# Side-chain changes in a minibinder against an archaeal TrmB domain protein

The target is an archaeal protein annotated as transcription regulator TrmB C-terminal domain-containing protein.

Target sequence: MVELFPTICGKNLNKQKKSIPDDYTDKNLVVITAFQRWHQELVDNMISNLEQLNVNDTHYIIEVPVVSQLSLLRRMRLDAIMRVGIRDYTIRERTVTVYTDKEEFKQKLGIKNEEEIHWFIVNTPTKSILARGSGVMSIDEITQFIS

Starting binder sequence: SEEEEFSTKPRSLKFFYFAADEEEGELSFAEVIEEFLREAPKPSEPFLEAARLIIRADRRGASDEEILALLEKLD

The two are predicted to dock like this:
């Protein structure tokens, strides 16, 4: 049975609406979901590992902060705070914030907890999930599952 | 020096996913930025400029909407 990545909609920090995985077409996709403020260091470490192995040459890499539904003003405030801290256009482009019911999000993706980051390797032509896991992928895991 | 700027590469800017003050109490715009300044060892000059703007605006009683408008001018 092939597990498919569901359509997830968000907005990146360059204020562009994104449909995941539909807007990512020319390369396969690494999706890294984060649920806690302190997960940013874990995501940064994982992206550093991926870039060390040049995965960004063959895959799109995106990070997805998963945030509860908020009023318009509170979403604008949170987006602005994140933009103040993330000034680089390329990093803003790959940071796609999703405001959603977190329990529904977890159910759609089979995520078991919000204590860890959860990652997915997606074949974008078919939307199939080629591999998934939690925590920071080690160099060995990246070599096994991606490169 | 250049190595210090590379060590603060855009991916290493900390703690900005969730300044989720809705769950941690009702921190103001300025309070969240002050928390970041305490934790960030070498904030960039553009970030410091934004932080000073937010803190000054908060001190004079600016609303969140007014602060957001000011930040758009820096971007």
């Amino acid at each position: 049975m092939v597990e498919l990545f569901p359509t997830i909609c968000g907005k990146n920090l360059n204020k562009q609406k994104k449909s995941i995985p539909d807007d990512y077409t020319d390369k396969n996709l690494v999706v890294i979901t984060a649920f806690q403020r302190w997960h940013q260091e874990l995501v940064d470490n994982m992206i550093s590992n991926l870039e060390q192995l040049n995965v960004n040459d063959t895959h799109y890499i995106i990070e997805v902060p998963v945030v509860s539904q908020l009023s318009l003003l509170r979403r604008m405030r949170l987006d602005a705070i994140m933009r103040v801290g993330i000034r680089d256009y390329t990093i803003r482009e790959r940071t796609v914030t999703v405001y959603t019911d977190k329990e529904e999000f977890k159910q759609k993706l089979g995520i078991k907890n919000e204590e860890e980051i959860h990652w997915f390797i997606v074949n974008t032509p078919t939307k199939s999930i080629l591999a998934r896991g939690s925590g920071v992928m080690s160099i060995d895991e990246i070599t096994q599952f991606i490169s | 020096s250049e190595e210090e700027e590379f060590s603060t590469k855009p991916r290493s800017l900390k703690f900005f996913y969730f300044a989720a003050d809705e769950e941690e109490g009702e921190l103001s715009f300025a309070e969240v930025i002050e928390e970041f300044l305490r934790e960030a060892p070498k904030p960039s000059e553009p970030f410091l400029e934004a932080a000073r703007l937010i803190i000054r605006a908060d001190r004079r009683g600016a609303s969140d909407e007014e602060i957001l408008a000011l930040l758009e001018k820096l971007d």

All structures and outcomes here are computed predictions, and no binding has been measured.

Trial 1. The starting binder, our first working design, receives two changes: arginine 11 to histidine and aspartate 75 to tryptophan. Arg11 lies in a loop without a lasting target contact, while the terminal Asp75 forms salt bridges with target Arg83 and Arg92. The pair is computed to be strongly unfavorable and is dropped. No reliable pose emerges. Removing an acid beside arginines is a plausible cause, though the changes are not separated.

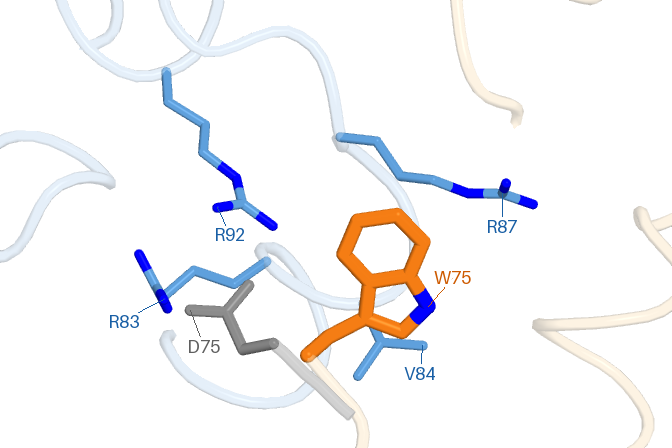
Aspartate 75 to tryptophan near target Arg83, Arg87 and Arg92, with the old side chain gray, the new one orange and target residues blue. Only one of the repeated predictions is pictured each time, with dashes for its possible hydrogen bonds; the text goes by what most predictions agree on, which may be fewer bonds.

Trial 2. The binder changes are leucine 27 to valine and glutamate 65 to glutamine. The loop backbone at Leu27 hydrogen-bonds to target Arg77, and Glu65 in helix 4 rests on target Leu73. The result is computed to be probably unfavorable, so the working design stands. Both contacts survive, leaving no clear local explanation. Elsewhere, the binder gains a salt bridge to target Arg87 but loses one to Asp44, along with some packing on Val84.

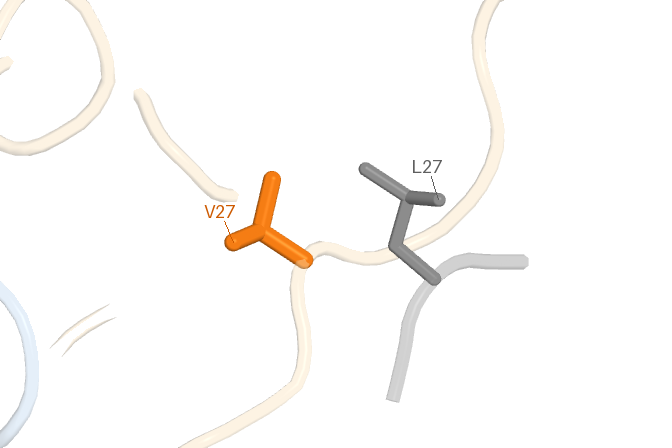
Leucine 27 to valine, with no target residue near enough to draw.

Trial 3. In binder helix 1, tyrosine 17 goes to leucine and phenylalanine 18 to arginine. Tyr17 lies against target Ala34, Gln40 and Pro65 and hydrogen-bonds to Glu63, while Phe18 covers target Ala34 through Arg37, Pro65 and Val67. Computed to be unfavorable, the pair is discarded. The binder shifts, leaving Leu17 without a steady partner and Arg18 just grazing target Arg37. This surface probably needs the broad packing that the rings supply.

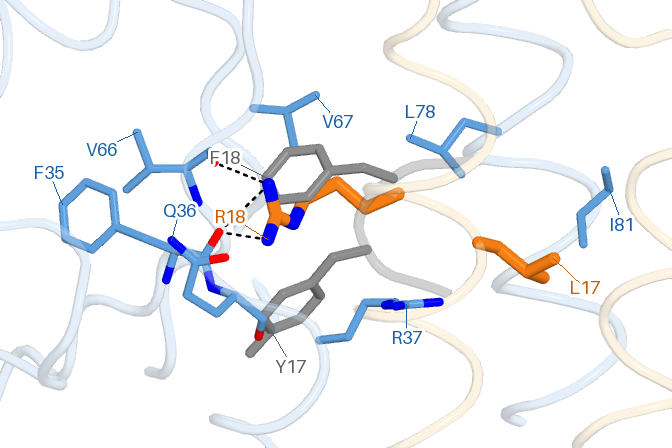
Tyrosine 17 to leucine and phenylalanine 18 to arginine near target Phe35, Arg37 and Val67, with the old binder overlaid on the new pose.

Trial 4. Binder leucine 71, which brushes target Ala80 and Val84 from helix 4, changes to glycine. This is computed to be strongly unfavorable, and leucine stays. The variant cannot be placed reliably on the target. Such light contacts hardly explain the loss, but glycine may loosen the helix and leave a cavity in the binder.

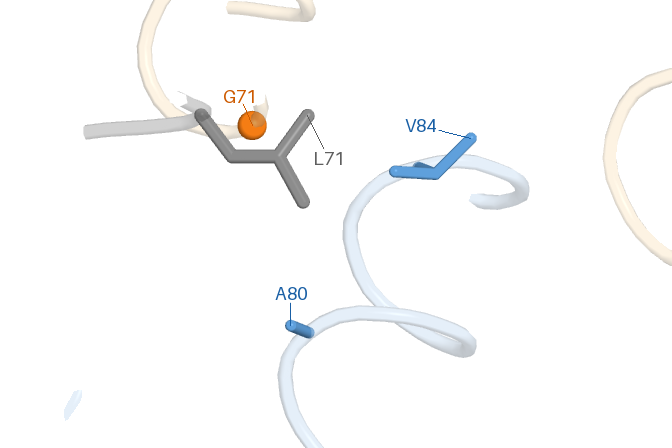
Leucine 71 to glycine, overlaid on the earlier pose beside target Ala80 and Val84.

Trial 5. Binder arginine 11 changes to lysine and phenylalanine 18 to glutamine. Arg11 has no regular partner, whereas Phe18 spans the target patch around Phe35 and Val67. The outcome is computed to be strongly unfavorable, and neither change is kept. No dependable pose is found. Since lysine preserves the charge, trading the ring for a polar amide is the likelier cause, although it is not tested alone.

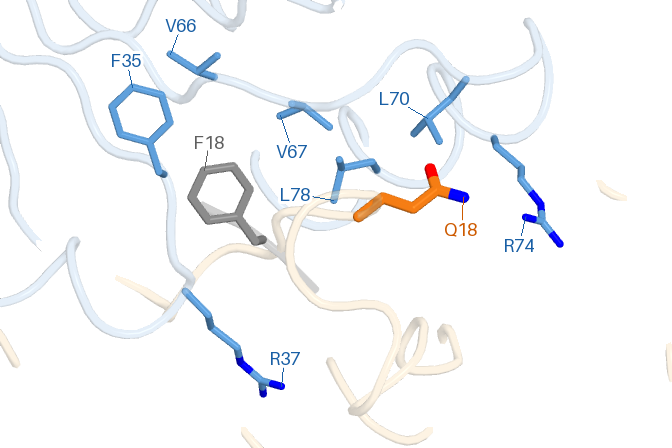
Phenylalanine 18 to glutamine, overlaid on the earlier pose near target Phe35, Arg37 and Val67.

Trial 6. This trial combines valine 32 to isoleucine in binder helix 2 with aspartate 64 to proline in helix 4. Val32 touches target Ile81, and Asp64 meets target Leu73 and forms a salt bridge with Arg77. Together they are computed to be strongly unfavorable and are set aside. The pose becomes uncertain. Proline removes a charge and may distort the helix, while isoleucine could crowd its neighbors.

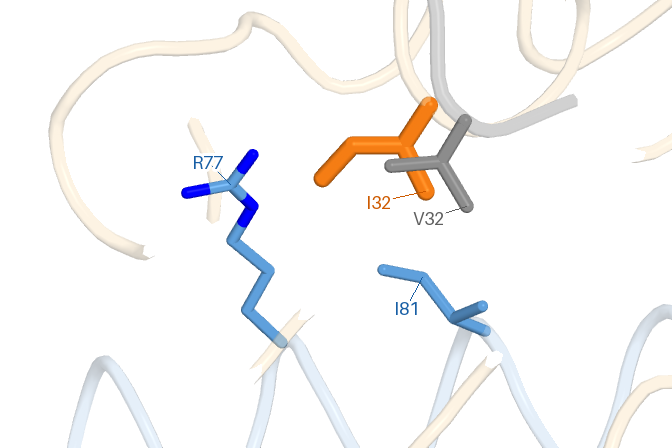
Valine 32 to isoleucine beside target Arg77 and Ile81.

Trial 7. Binder phenylalanine 47 goes to aspartate and glutamate 72 to arginine. Phe47 in helix 3 sits on target Val84 and Gly85, and Glu72 in helix 4 pairs with target Lys15. The variant is computed to be strongly unfavorable and is abandoned. It has no convincing pose. Either change could be responsible, since one puts a charge against a nonpolar surface and the other brings like charges together.

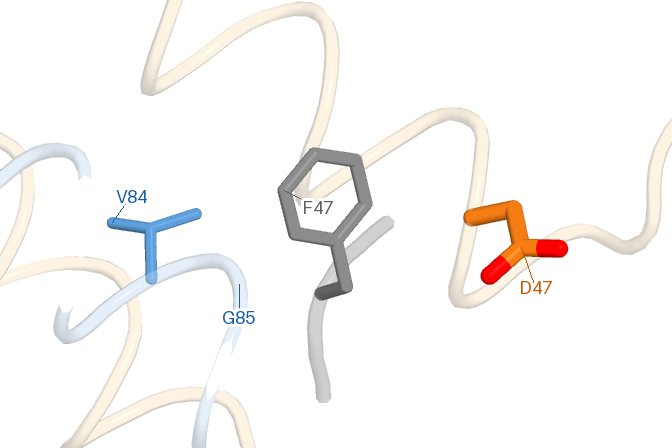
Phenylalanine 47 to aspartate, overlaid on the earlier pose beside target Val84 and Gly85.

Trial 8. In binder helix 1, aspartate 21, which has no consistent target contact, changes to glutamate. The change is computed to be strongly favorable and enters the working design. Glu21 forms a salt bridge with target Arg37, probably helped by its extra methylene. The pose also shifts: binder Phe15 gains target Leu78 and Ile81, and binder Phe16 gains target Pro65, while some polar links to target Gln40, Asp44 and Glu63 disappear. The benefit may reflect this whole rearrangement.

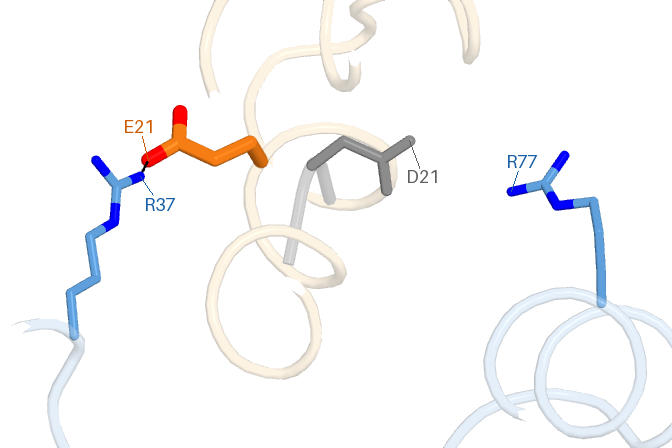
Aspartate 21 to glutamate with target Arg37 and Arg77.

Trial 9. The binder changes are serine 7 to proline and phenylalanine 18 to leucine. Ser7 is a loop residue with no steady partner, and Phe18 now leans on target Arg37. This combination is computed to be unfavorable and is not retained. Neither new residue holds the target, and binder Glu21 and Glu35 lose their salt bridges to target Arg37. The ring may help position that arginine for the acids.

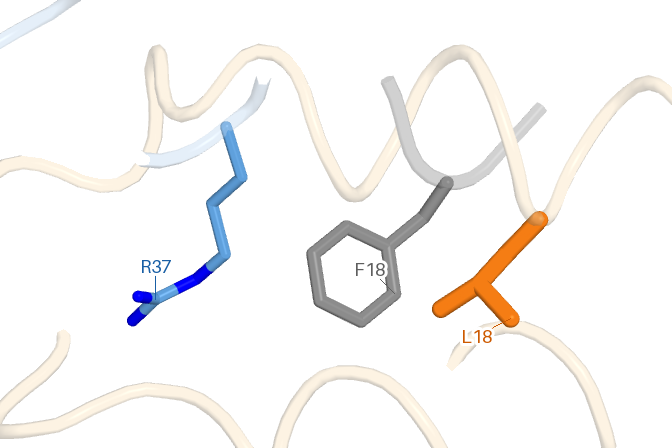
Phenylalanine 18 to leucine beside target Arg37.

Trial 10. Binder leucine 13 changes to valine and phenylalanine 47 to serine. Leu13 in helix 1 skims target Gln40 and Met82, while Phe47 lies on target Ile81 and Gly85. With the pair computed to be unfavorable, the working design stands. In a shifted pose, Val13 grazes target Gly85 and Ser47 hydrogen-bonds to the target backbone at Val84 and Gly85. Those bonds apparently fail to offset the missing ring, lost packing on target Leu78, or the approach of binder Lys14 to target Arg94.

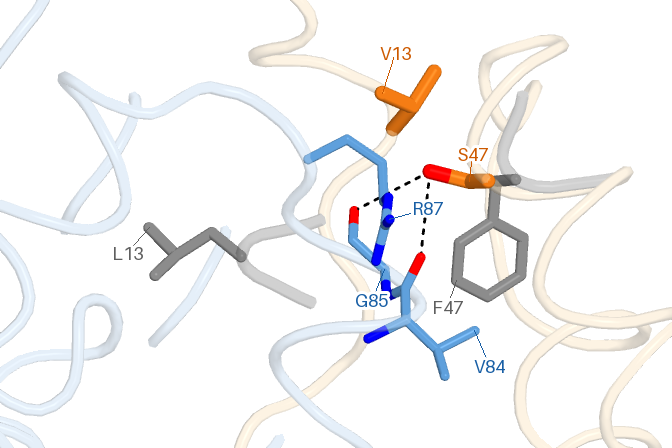
Phenylalanine 47 to serine and leucine 13 to valine near target Val84, Gly85 and Arg87, with the old binder overlaid on the new pose.

Trial 11. Binder tyrosine 17 changes to leucine, this time alone. Its ring currently covers target Ala34 through Arg37 and Pro65. The change is computed to be unfavorable, so tyrosine remains. Leu17 settles on target Ile81 and Met82 as the binder moves, and the neighboring Phe15 and Phe16 lose the packing gained in trial 8. The large ring seems to help set how helix 1 sits.

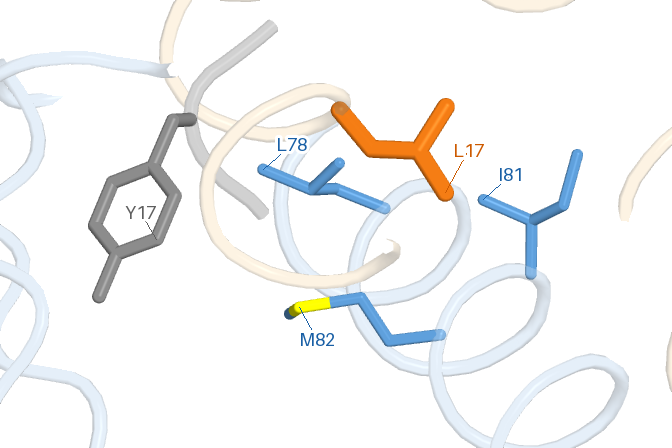
Tyrosine 17 to leucine near target Leu78, Ile81 and Met82, with the old binder overlaid on the new pose.

Trial 12. In binder helix 1, lysine 14 goes to methionine and alanine 19 to leucine. Lys14 rests on target Gln40, and Ala19 only just reaches target Leu70 and Leu78. The pair is computed to be favorable, and both are carried forward. In a new pose, Met14 fits against target Ala34, Gln40 and Pro65 and makes a backbone hydrogen bond to Gln40, while Leu19 lies along target Arg37. Added nonpolar packing probably helps, though neither change can be credited alone.

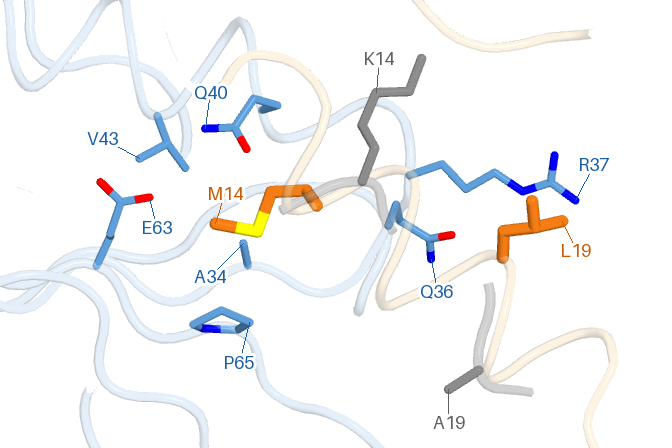
Lysine 14 to methionine and alanine 19 to leucine with target Ala34, Arg37, Gln40 and Pro65.

Trial 13. Binder arginine 11 changes to tyrosine and aspartate 75 to tryptophan. Arg11 lightly touches target Gln40 and Asp44, and Asp75 now forms salt bridges with target Arg83, Arg87 and Arg92. Computed to be unfavorable, the variant is dropped. Tyr11 grazes target Gln40, and Trp75 lies against target Lys15, Arg83 and Arg92 without balancing their charge. This again suggests that the basic cluster prefers an acid, although position 11 also changes both times.

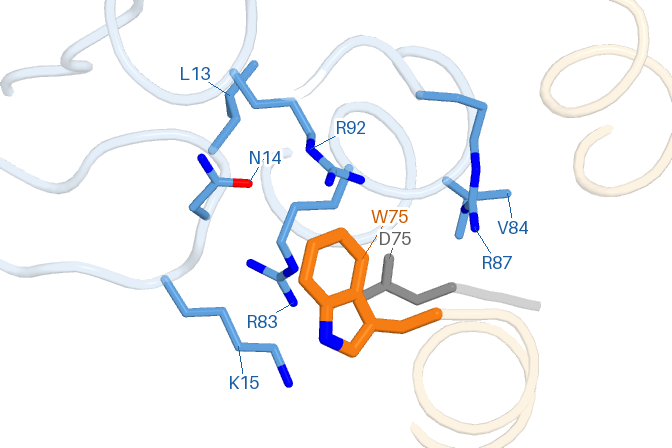
Aspartate 75 to tryptophan among target Lys15, Arg83, Arg87 and Arg92.

Trial 14. In binder helix 2, phenylalanine 29, which contacts target Arg77 and Ile81, changes to isoleucine. The effect is computed to be strongly unfavorable, and phenylalanine stays. Ile29 keeps the same partners, but binder Ile33, Pro46 and Asp64 lose their packing on target Ile81, Val84 and Arg77, respectively. The smaller, branched side chain may alter how the surrounding helices meet the target.

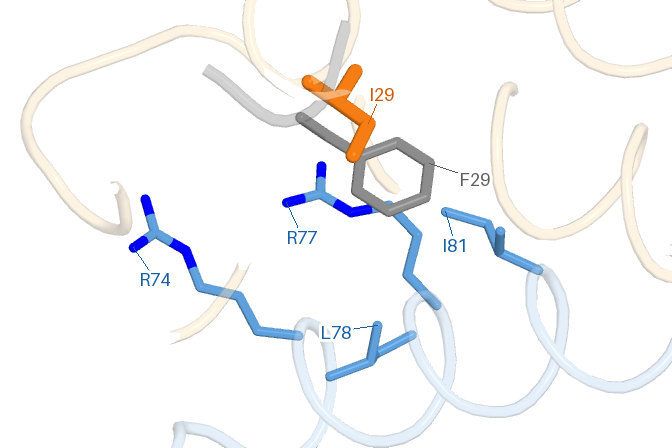
Phenylalanine 29 to isoleucine near target Arg77, Leu78 and Ile81.

Trial 15. This trial pairs binder threonine 8 to serine with phenylalanine 16 to leucine. Thr8, in a loop, has no lasting contact, while Phe16 in helix 1 meets target Leu78, Ile81 and Met82. The result is computed to be favorable and becomes the working design. Ser8 brushes target Asp88 and Ile91, and Leu16 retains target Leu78 and Met82. Binder Ala20, Ala50 and Ile67 gain contacts with target Arg74, Ile81 and Arg77, respectively, as some other packing is lost. Leucine may let the helices settle differently, but serine could also contribute.

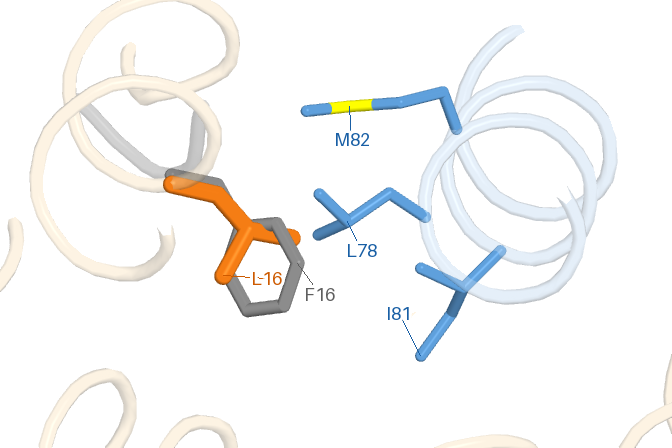
Phenylalanine 16 to leucine beside target Leu78, Ile81 and Met82.

Trial 16. Binder glutamate 72, the salt-bridge partner of target Lys15, changes to tyrosine. This is computed to be roughly neutral, and the working design keeps glutamate. Tyr72 rests on target Ala80, while binder Tyr17 loses its hydrogen bond to target Asp79. New packing may offset the losses, which suggests that the salt bridge is replaceable.

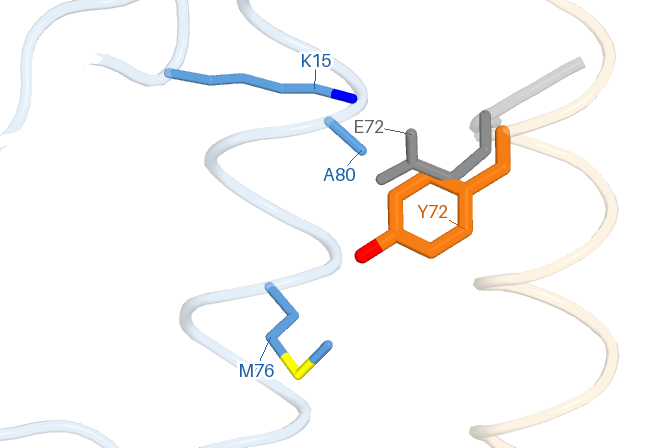
Glutamate 72 to tyrosine near target Lys15, Met76 and Ala80.

Trial 17. The binder changes are tyrosine 17 to lysine and leucine 27 to glutamine. Tyr17 now nestles among target Pro65, Val67, Met82 and Thr97, hydrogen-bonding to Asp79 and Thr97. The Leu27 backbone bonds to target Arg74. The pair is computed to be strongly unfavorable and is discarded. Lys17 keeps only target Met82 and Thr97, and Gln27 scarcely reaches target Arg74. A charge in this largely nonpolar site is probably costly, as the lost backbone bond may be.

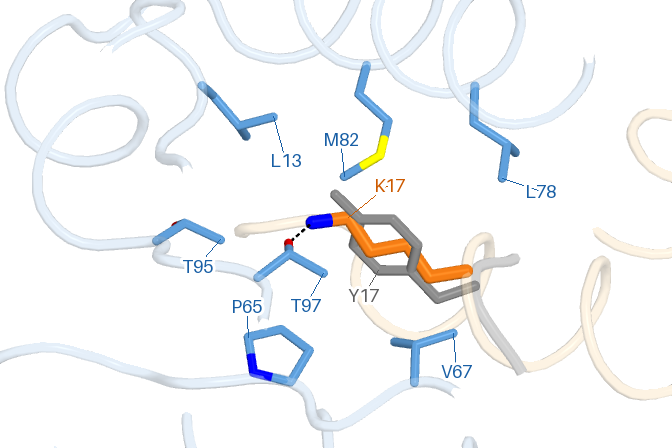
Tyrosine 17 to lysine among target Pro65, Val67, Met82 and Thr97.

Trial 18. Binder phenylalanine 47, lying on target Ile81 and Gly85, changes to tryptophan. The change is computed to be unfavorable and is not kept. Trp47 adds packing on target Val84 and a hydrogen bond to the Ile81 backbone, but binder Ser44 loses its bond to target Gly85 and binder Ala50 leaves target Val84. The larger ring seems to gain contacts at its neighbors' expense.

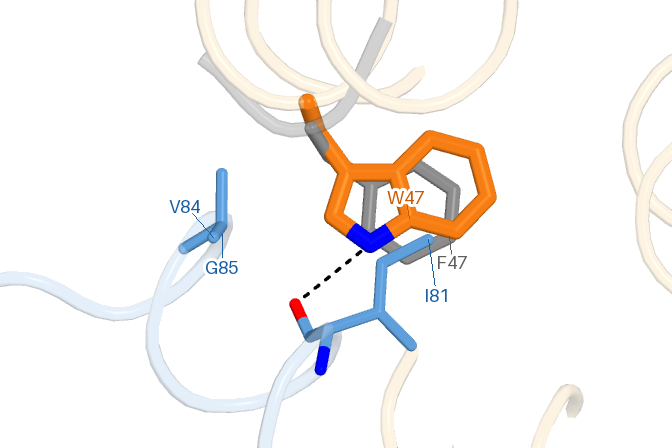
Phenylalanine 47 to tryptophan beside target Ile81, Val84 and Gly85.

Trial 19. In binder helix 3, alanine 50, which touches target Ile81 and Val84, changes to leucine. The outcome is computed to be unfavorable, so alanine stays. Leu50 has the same partners. Despite some new packing elsewhere, binder Tyr17 and Ser44 lose hydrogen bonds to target Asp79 and Gly85, and binder Pro46 leaves target Val84. Extra bulk probably disturbs an already close fit.

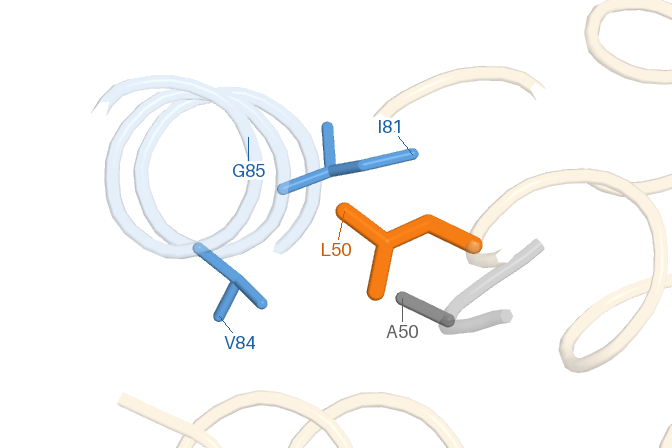
Alanine 50 to leucine beside target Ile81, Val84 and Gly85.

The best design overall is the one from trial 15, computed to be far more favorable than the start. It carries threonine 8 to serine, lysine 14 to methionine, phenylalanine 16 to leucine, alanine 19 to leucine and aspartate 21 to glutamate.

Final binder sequence: SEEEEFSSKPRSLMFLYFLAEEEEGELSFAEVIEEFLREAPKPSEPFLEAARLIIRADRRGASDEEILALLEKLD

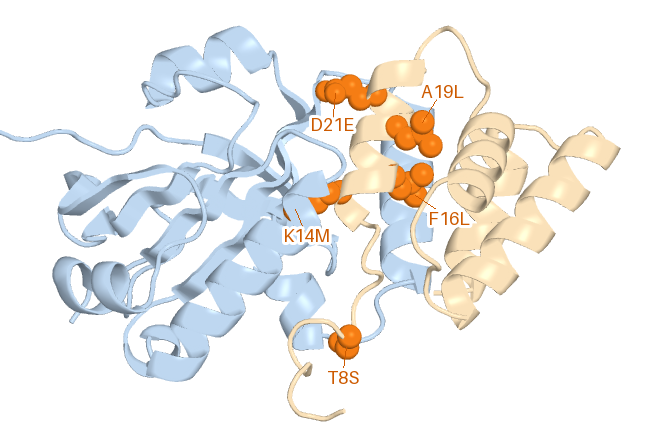
The final complex, with the target pale blue, the binder pale orange and side chains that differ from the start as orange spheres.

The predictions favor a binder whose helix 1 presents a broad nonpolar surface. It needs aromatic rings at positions 17 and 18, around target Pro65 and Val67, with Tyr17 also hydrogen-bonding to target Asp79 and Thr97. Binder Met14, Leu16 and Leu19 extend this surface, though each arrives in a paired change. Position 21 favors glutamate over aspartate, and in the final model it reaches target Ser68 and Lys102, while binder Glu22 and Glu39 pair with target Arg37.

Along the target helix from Leu73 to Gly85, the predictions favor closely matched sizes: phenylalanine at binder positions 29 and 47, alanine at 50 and leucine at 71. Acids suit the nearby basic residues, with binder Asp64 facing target Arg77 and binder Asp75 facing target Arg83, Arg87 and Arg92, while position 72 tolerates tyrosine. The predictions argue against replacing the rings at 17, 18, 29 or 47 with aliphatic or polar side chains, adding bulk at 47 or 50, and putting glycine, or probably proline, into helix 4.